# Mutating a minibinder against a Micromonospora nucleoid-associated protein

The target was a nucleoid-associated protein from Micromonospora, or possibly one domain of it.

Target sequence: MVSGQADFSGLLARTQAIEHEVAELAQSMSKSEVVGSAAGGGVTVTVADSDYQAVYIDPQLMESCDADELADLVLAALRDGAEQLRVQASERMTLLTESINRLAG

Starting binder: PLFFVARLYIKLLKVLFKFNFPEYQEYANRLDKAVIKLPGKDDSYKKVIDIGREILKEYEENGSISKETIEKLKKLIEELEKEVEEEEKKENN

Backbone model:
Amino acid sequence: MVSGQADFSGLLARTQAIEHEVAELAQSMSKSEVVGSAAGGGVTVTVADSDYQAVYIDPQLMESCDADELADLVLAALRDGAEQLRVQASERMTLLTESINRLAG
Amino acid sequence: PLFFVARLYIKLLKVLFKFNFPEYQEYANRLDKAVIKLPGKDDSYKKVIDIGREILKEYEENGSISKETIEKLKKLIEELEKEVEEEEKKENN
């Protein structure tokens, strides 16, 4: 029954490794850095450390857009940043799901 | 091995809910508490694994989790909590 003994010890080690990767994912999500963008880079929002760090607005847009238009562009940049974060998290979760499923067999 | 797999899915759900669906965060906590009190319940572990896979697939595909799937999660949690109560009654009687 050598296979059974090795499988149990390997199972425990692999389980602990995946637990560590899940903890690292949580830490990574709190520290992710992305730049959300709108108007071809004329408006950007920088997100880091689970917080909004900076908003950039191209001065030329300040001359050509009213307040409502600028607000819409900032919202679009925020949504773009949120989507980038979601995609990054989803990719990591998919990889972890594959690792977990290999434990089942 | 199903117990370990179920626990890993619950941990992954905790991360997902904490950062994206905080209104559901307590469901993952309740699920975790119930599973650790049900040793040897492979059928229950399979149900946890199945709902975990369904939730993560919906999130990957849609960026959201349907209300139908959340209701399945709630019903599973209630089922498991009832099983925990029944097991605790046997131990105390």
């Amino acid at each position: 029954m050598v296979s059974g003994q090795a499988d149990f010890s390997g199972l425990l080690a692999r389980t602990q490794a995946i637990e560590h990767e899940v903890a690292e994912l949580a830490q990574s999500m709190s520290k992710s850095e992305v730049v959300g963008s709108a108007a071809g880079g004329g408006v950007t929002v920088t997100v880091a450390d689970s917080d909004y760090q900076a908003v950039y607005i191209d001065p030329q847009l300040m001359e050509s857009c009213d307040a409502d238009e600028l607000a819409d562009l900032v919202l679009a940049a925020l949504r773009d940043g949120a989507e980038q974060l979601r995609v990054q998290a989803s990719e990591r979760m998919t990889l972890l799901t594959e690792s977990i499923n290999r434990l089942a067999g | 091995p199903l117990f370990f797999v179920a626990r890993l899915y619950i941990k992954l759900l905790k991360v997902l809910f904490k950062f994206n669906f905080p209104e559901y965060q307590e469901y993952a906590n309740r699920l975790d508490k119930a599973v650790i009190k049900l040793p040897g319940k492979d059928d229950s572990y399979k149900k946890v694994i199945d709902i975990g896979r369904e939730i993560l697939k919906e999130y990957e595909e849609n960026g959201s989790i349907s209300k139908e799937t959340i209701e399945k999660l709630k019903k599973l949690i209630e089922e498991l909590e009832k099983e925990v109560e029944e097991e605790e009654k046997k131990e105390n009687n």

All structures, and the binding verdicts drawn from them, were computed rather than measured.

## Along the binder's first helix

The first mutant was K11->H/L16->M/G63->Q. Binder K11 had rested against target E19 and binder L16 against target M93, while G63, in a loop, grazed target R86. Predicted binding was much weaker. No reliable bound arrangement emerged, so there were no contacts to explain the loss.

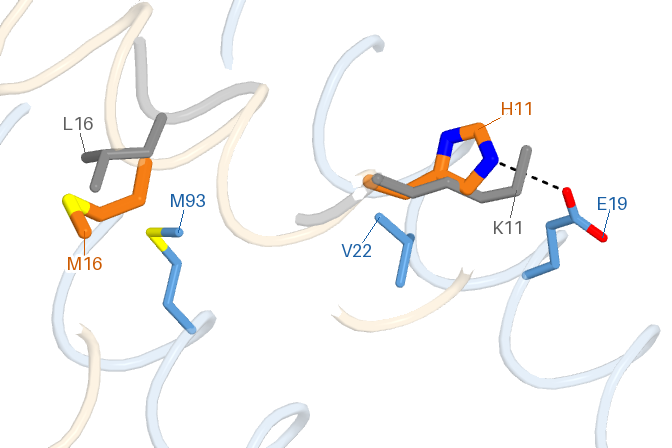
K11->H/L16->M near target E19, V22 and M93, with old side chains in gray, new ones in orange and target residues in blue. Here and below, any dashes link polar atoms that lie close in one sampled model; the text follows the consensus of the predictions, so the two can differ.

L8->V/F19->Q changed a leucine nestled among target T15, I18, E19 and I100, and a phenylalanine covering target A26, M29 and S30. This pair also weakened predicted binding sharply. The binder could not be placed with confidence, perhaps because both mutations removed nonpolar surface.

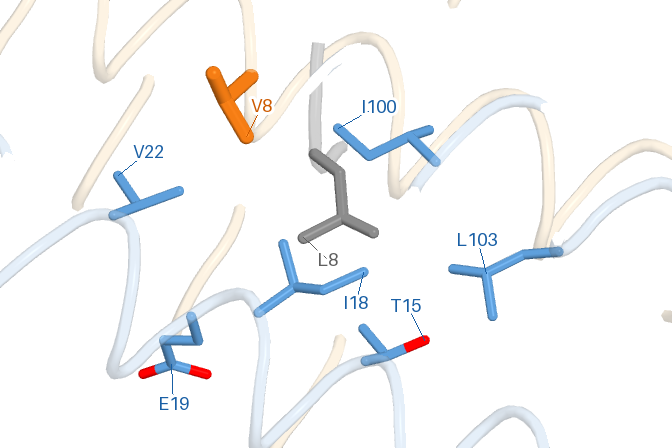
L8->V among target T15, I18, E19 and I100.

L8->I/Y9->F reshaped the same leucine and removed the hydroxyl from its neighbor, which had touched target T97 and I100 and hydrogen-bonded to N101. The result was far weaker predicted binding, with no dependable pose. Either isoleucine's branching or the missing hydroxyl could have contributed.

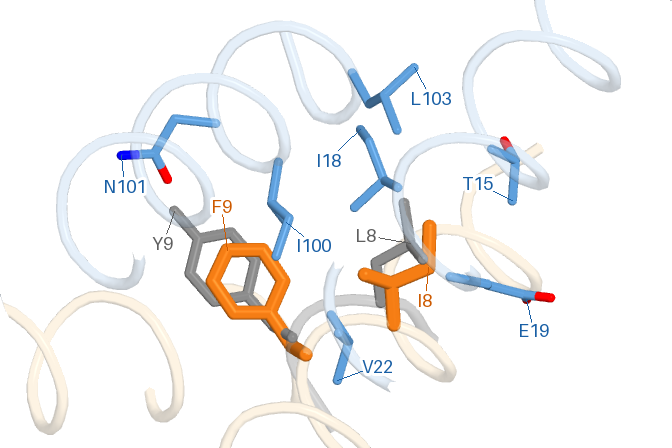
L8->I/Y9->F with target T15, I18, I100 and N101.

In P1->H/V5->I, the old proline had skimmed target L11, and the valine had lain against target I100 and A104. Predicted binding was weaker, and the binder's placement was too uncertain to show why. The starting design remained the current lead.

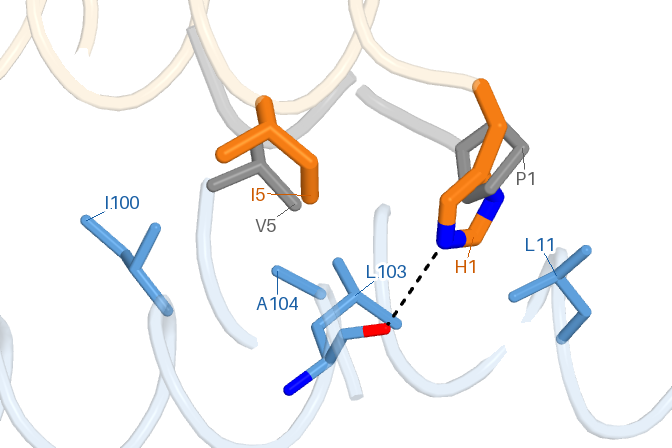
P1->H/V5->I beside target L11, I100, L103 and A104.

## The third helix and target M93

V5->S/Y59->W made that valine polar and enlarged a third-helix ring that had sat on target R86, S90 and M93. Predicted binding grew stronger, making this the current lead. W59 kept those partners, reached target A89 and formed a backbone hydrogen bond to R86, while S5 only brushed target I100 and L103. The broader ring plausibly helped, though neither mutation was tested alone.

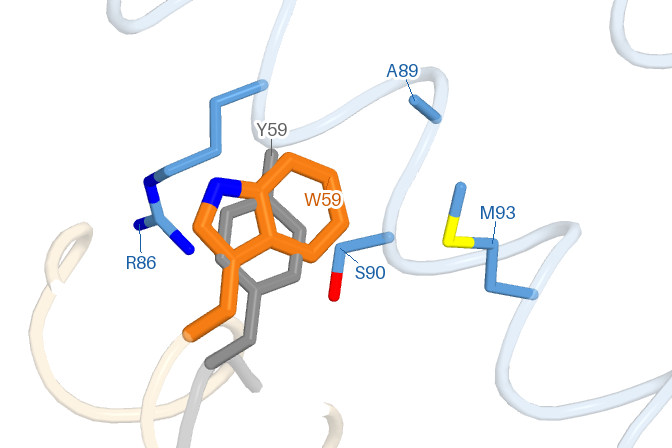
Y59->W against target R86, A89, S90 and M93.

L56->V shortened a third-helix leucine that by now made only glancing contact with target M93 and T97. It strengthened predicted binding and was carried forward. Valine settled against both residues, binder L12 shifted onto target M93, and binder S5 and E60 gained hydrogen bonds to the target backbone. The smaller side chain may have let the helices seat more closely.

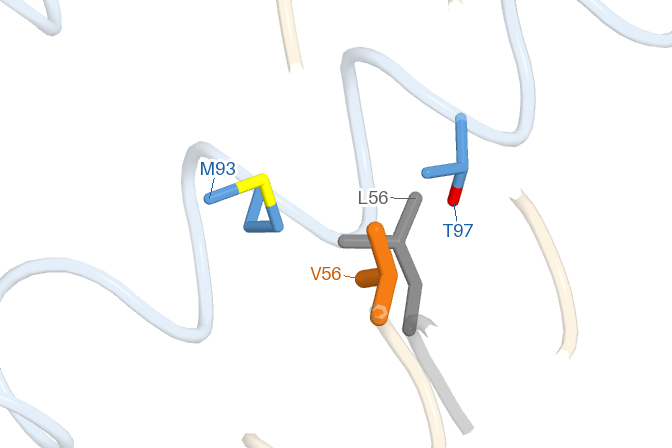
L56->V beside target M93 and T97.

## Across both binding helices

F19->M/R53->L/W59->Y replaced the ring over target A26, M29 and S30, an arginine just reaching target N101, and the tryptophan on target R86 and M93. Binding was predicted to be much weaker than for the current lead. No convincing complex formed, possibly because two aromatic contacts were altered at once.

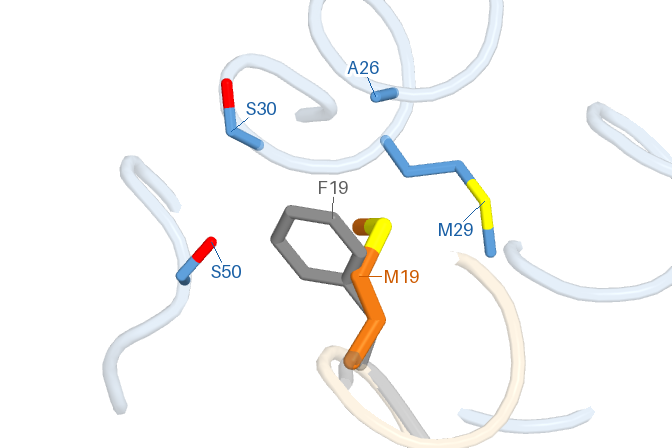
F19->M, overlaid on the earlier design's pose, near target A26, M29 and S30.

L8->E/V56->L/W59->M put a charge among target T15, I18, E19 and I100, and replaced two binder residues touching target M93. Predicted binding weakened greatly, leaving no trustworthy pose. Glutamate would probably be uncomfortable between isoleucines and another glutamate, but the mutant also undid the helpful V56.

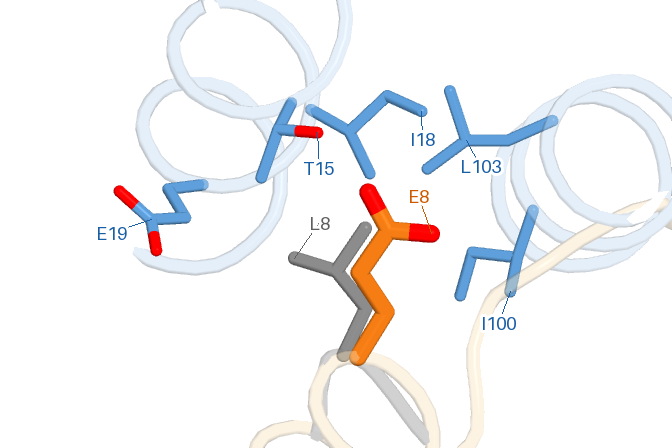
L8->E, overlaid on the earlier design's pose, among target T15, I18, E19 and I100.

L8->I/Y9->F/W59->Y revisited the pair bordering target I100 and restored tyrosine against target R86 and M93. Once again, predicted binding was far weaker and the pose unresolved. The L8->I/Y9->F pair had now fared badly in two backgrounds.

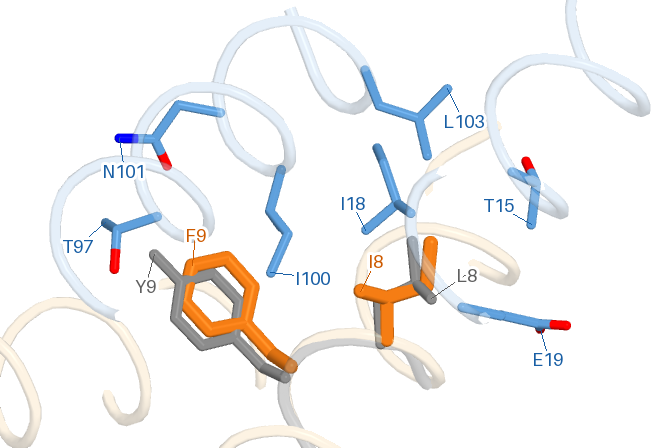
L8->I/Y9->F near target I18, T97, I100 and N101.

## The binder's N-terminus and the patch around target T94

P1->H alone replaced a proline lightly touching target L11, L103 and A104. Predicted binding was essentially unchanged. Histidine leaned on target L11 to no evident benefit, which suggested that V5->I had been the costly half of the earlier pairing.

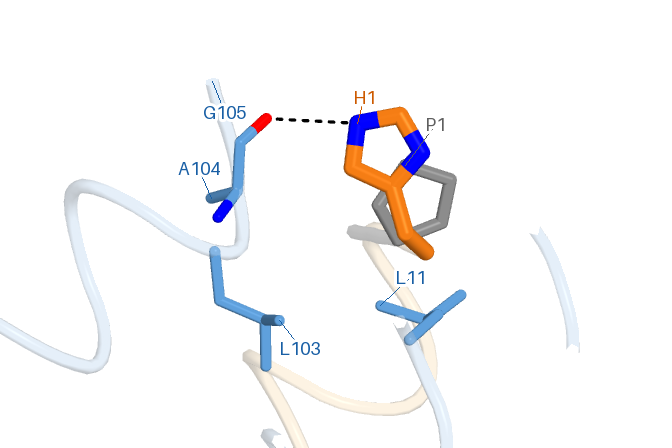
P1->H near target L11, L103 and A104.

S5->I/E60->K exchanged two hydrogen-bonding residues: serine had engaged the backbone of target I100 and A104, and glutamate had engaged target T94. Weaker predicted binding followed. Lysine still bonded to T94, whereas isoleucine merely lay against target L103 and A104. Losing serine's hydrogen bonds was a plausible cause.

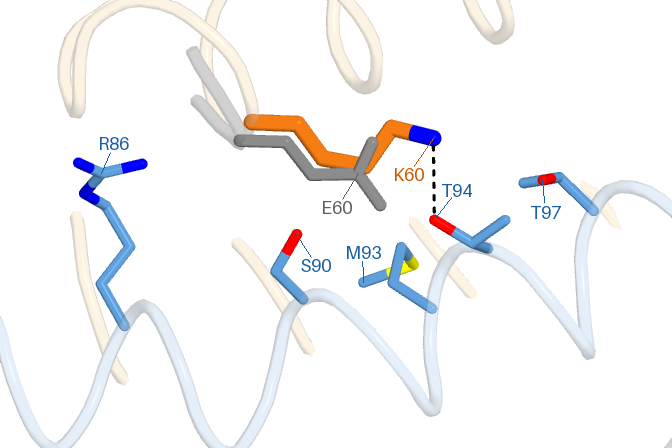
E60->K with target R86, S90 and T94.

L8->R/L12->T/E60->S altered the leucine between target I18 and I100, the leucine on target V22 and M93, and the glutamate at target T94. Predicted binding became much weaker. No clear pose was found, perhaps because polar groups had disrupted the first helix's greasy face.

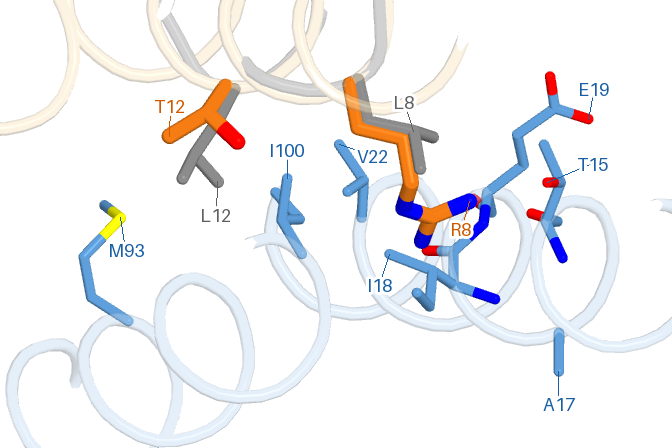
L8->R/L12->T, overlaid on the earlier design's pose, near target I18, V22, M93 and I100.

Before Y9->R/V15->L/E60->K, the tyrosine had met target T97, I100 and N101, the valine target L25 and A26, and the glutamate target T94. This mutant was predicted to bind far more weakly. Arginine kept the N101 bond but lost T97, leucine additionally reached target M29, and binder V56 left target M93. Losing the ring or adding bulk at position 15 may have disturbed the fit.

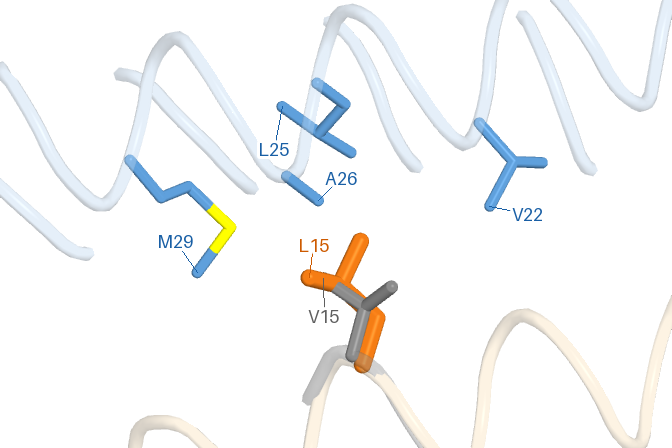
V15->L beside target V22, L25, A26 and M29.

## From target R86 to A104

W59->Q changed only the tryptophan lying on target R86 and M93. That was enough to make predicted binding much weaker, with no credible complex. Glutamine presumably could not replace a broad ring's packing against methionine and the long arginine side chain.

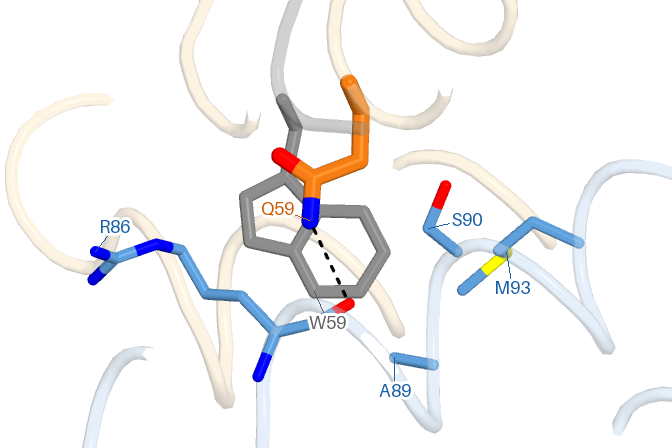
W59->Q near target R86, A89, S90 and M93.

S5->R/N62->F replaced the serine bonded to target I100 and A104 and an asparagine that scarcely reached target R86. Predicted binding held about level. Arginine preserved the hydrogen bond to the I100 backbone, and phenylalanine found no lasting partner. At position 5, hydrogen bonding seemed to matter more than size.

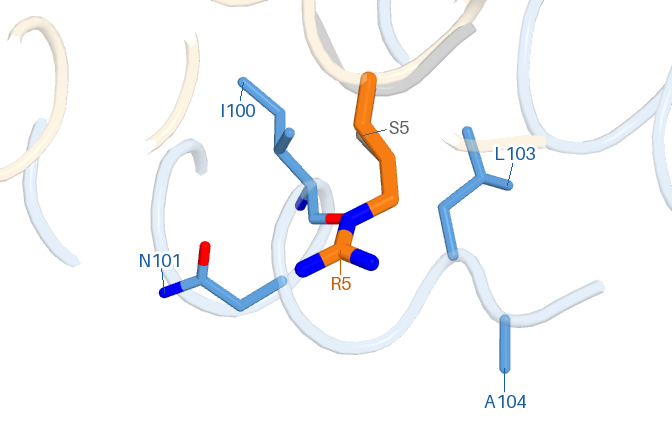
S5->R beside target I100, L103 and A104.

Y9->F/E60->K removed the hydroxyl bonded to target N101 and reversed the charge facing target T94. There was no appreciable change in predicted binding, and the current lead stayed. F9 remained on target T97 and I100, while K60 lay along target S90, E91 and T94. The hydroxyl appeared dispensable, casting suspicion on L8->I in the earlier mutants.

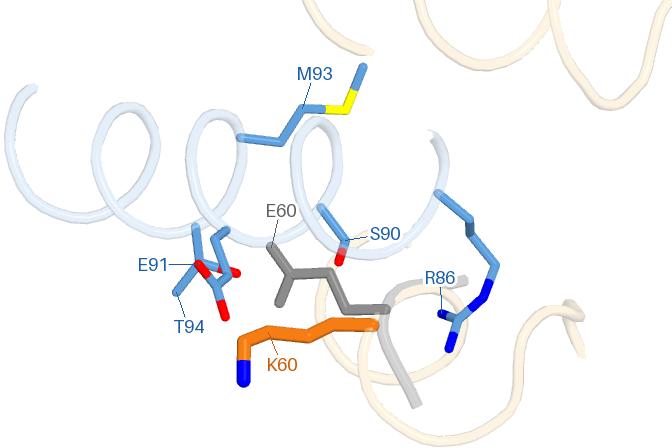
E60->K alongside target R86, S90, E91 and T94.

## The rim of the interface

N20->R/R53->P changed two binder residues in faint contact with target M29 and N101, respectively. Predicted binding came out weaker. Arginine only skimmed target M29, S50, A82 and L85, and proline met target T97. These contacts did not explain the loss, though proline may have strained the third helix.

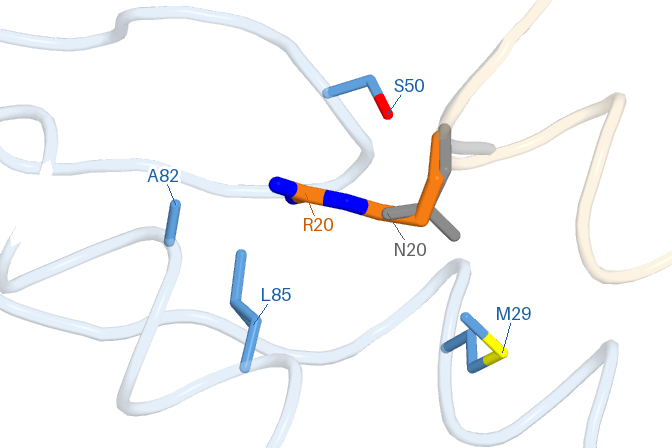
N20->R near target M29, S50, A82 and L85.

F4->L/Y9->F/E60->Q replaced a ring on target L11, L12 and T15, dropped the hydroxyl bonded to target N101, and neutralized the glutamate at target T94. Predicted binding was stronger, and the mutant became the current lead. L4 kept target L11, F9 kept target T97 and I100, and Q60 hydrogen-bonded to target S90 and T94 and, through its backbone, R86. Binder K11 also formed a salt bridge with target E19. Glutamine's ability to both donate and accept hydrogen bonds may have helped, but its effect was not isolated.

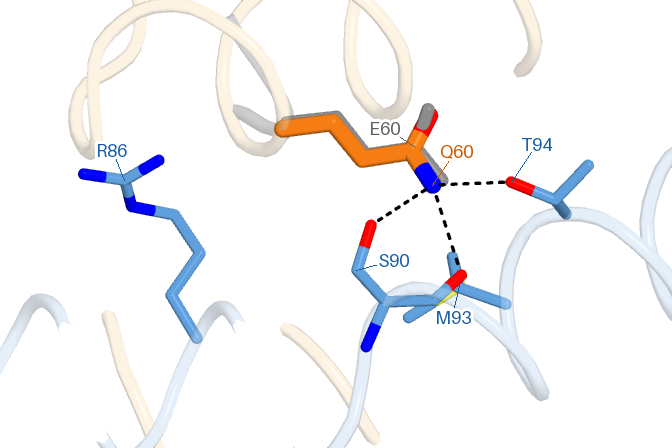
E60->Q with target R86, S90, M93 and T94.

## What this target wants from a binder

The best design carried F4->L/V5->S/Y9->F/L56->V/Y59->W/E60->Q. Its interface was modelled with confidence, and its predicted binding was far stronger than the starting binder's.

Final binder: PLFLSARLFIKLLKVLFKFNFPEYQEYANRLDKAVIKLPGKDDSYKKVIDIGREIVKEWQENGSISKETIEKLKKLIEELEKEVEEEEKKENN

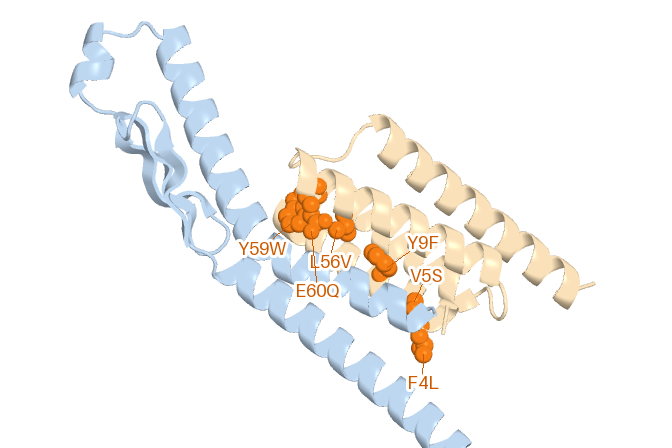
The whole final complex, with the target in pale blue, the binder in pale orange and side chains that differ from the start as orange spheres.

The predictions favored a nonpolar stripe along the binder's first helix: L8 between target I18 and I100, an aromatic ring at position 9 over target T97 and I100, L12 and L16 on target M93, and V15 and F19 around target A26. On the third helix, they favored compact valine at position 56 and broad tryptophan at 59, both against target M93. Those two preferences had the support of single mutations, whereas the stripe was inferred from contacts and combined changes.

At the edges, the favored design used hydrogen-bonding side chains, with serine at 5 facing the target backbone and glutamine at 60 facing target S90 and T94. Lysine at 11 paired with target E19, leucine sufficed at 4, and position 1 tolerated histidine.

The predictions argued most directly against replacing the ring at 59 with glutamine. Every mutant that replaced binder L8 or F19, put isoleucine at 5 or introduced proline at 53 also had weaker predicted binding, although each carried other mutations too.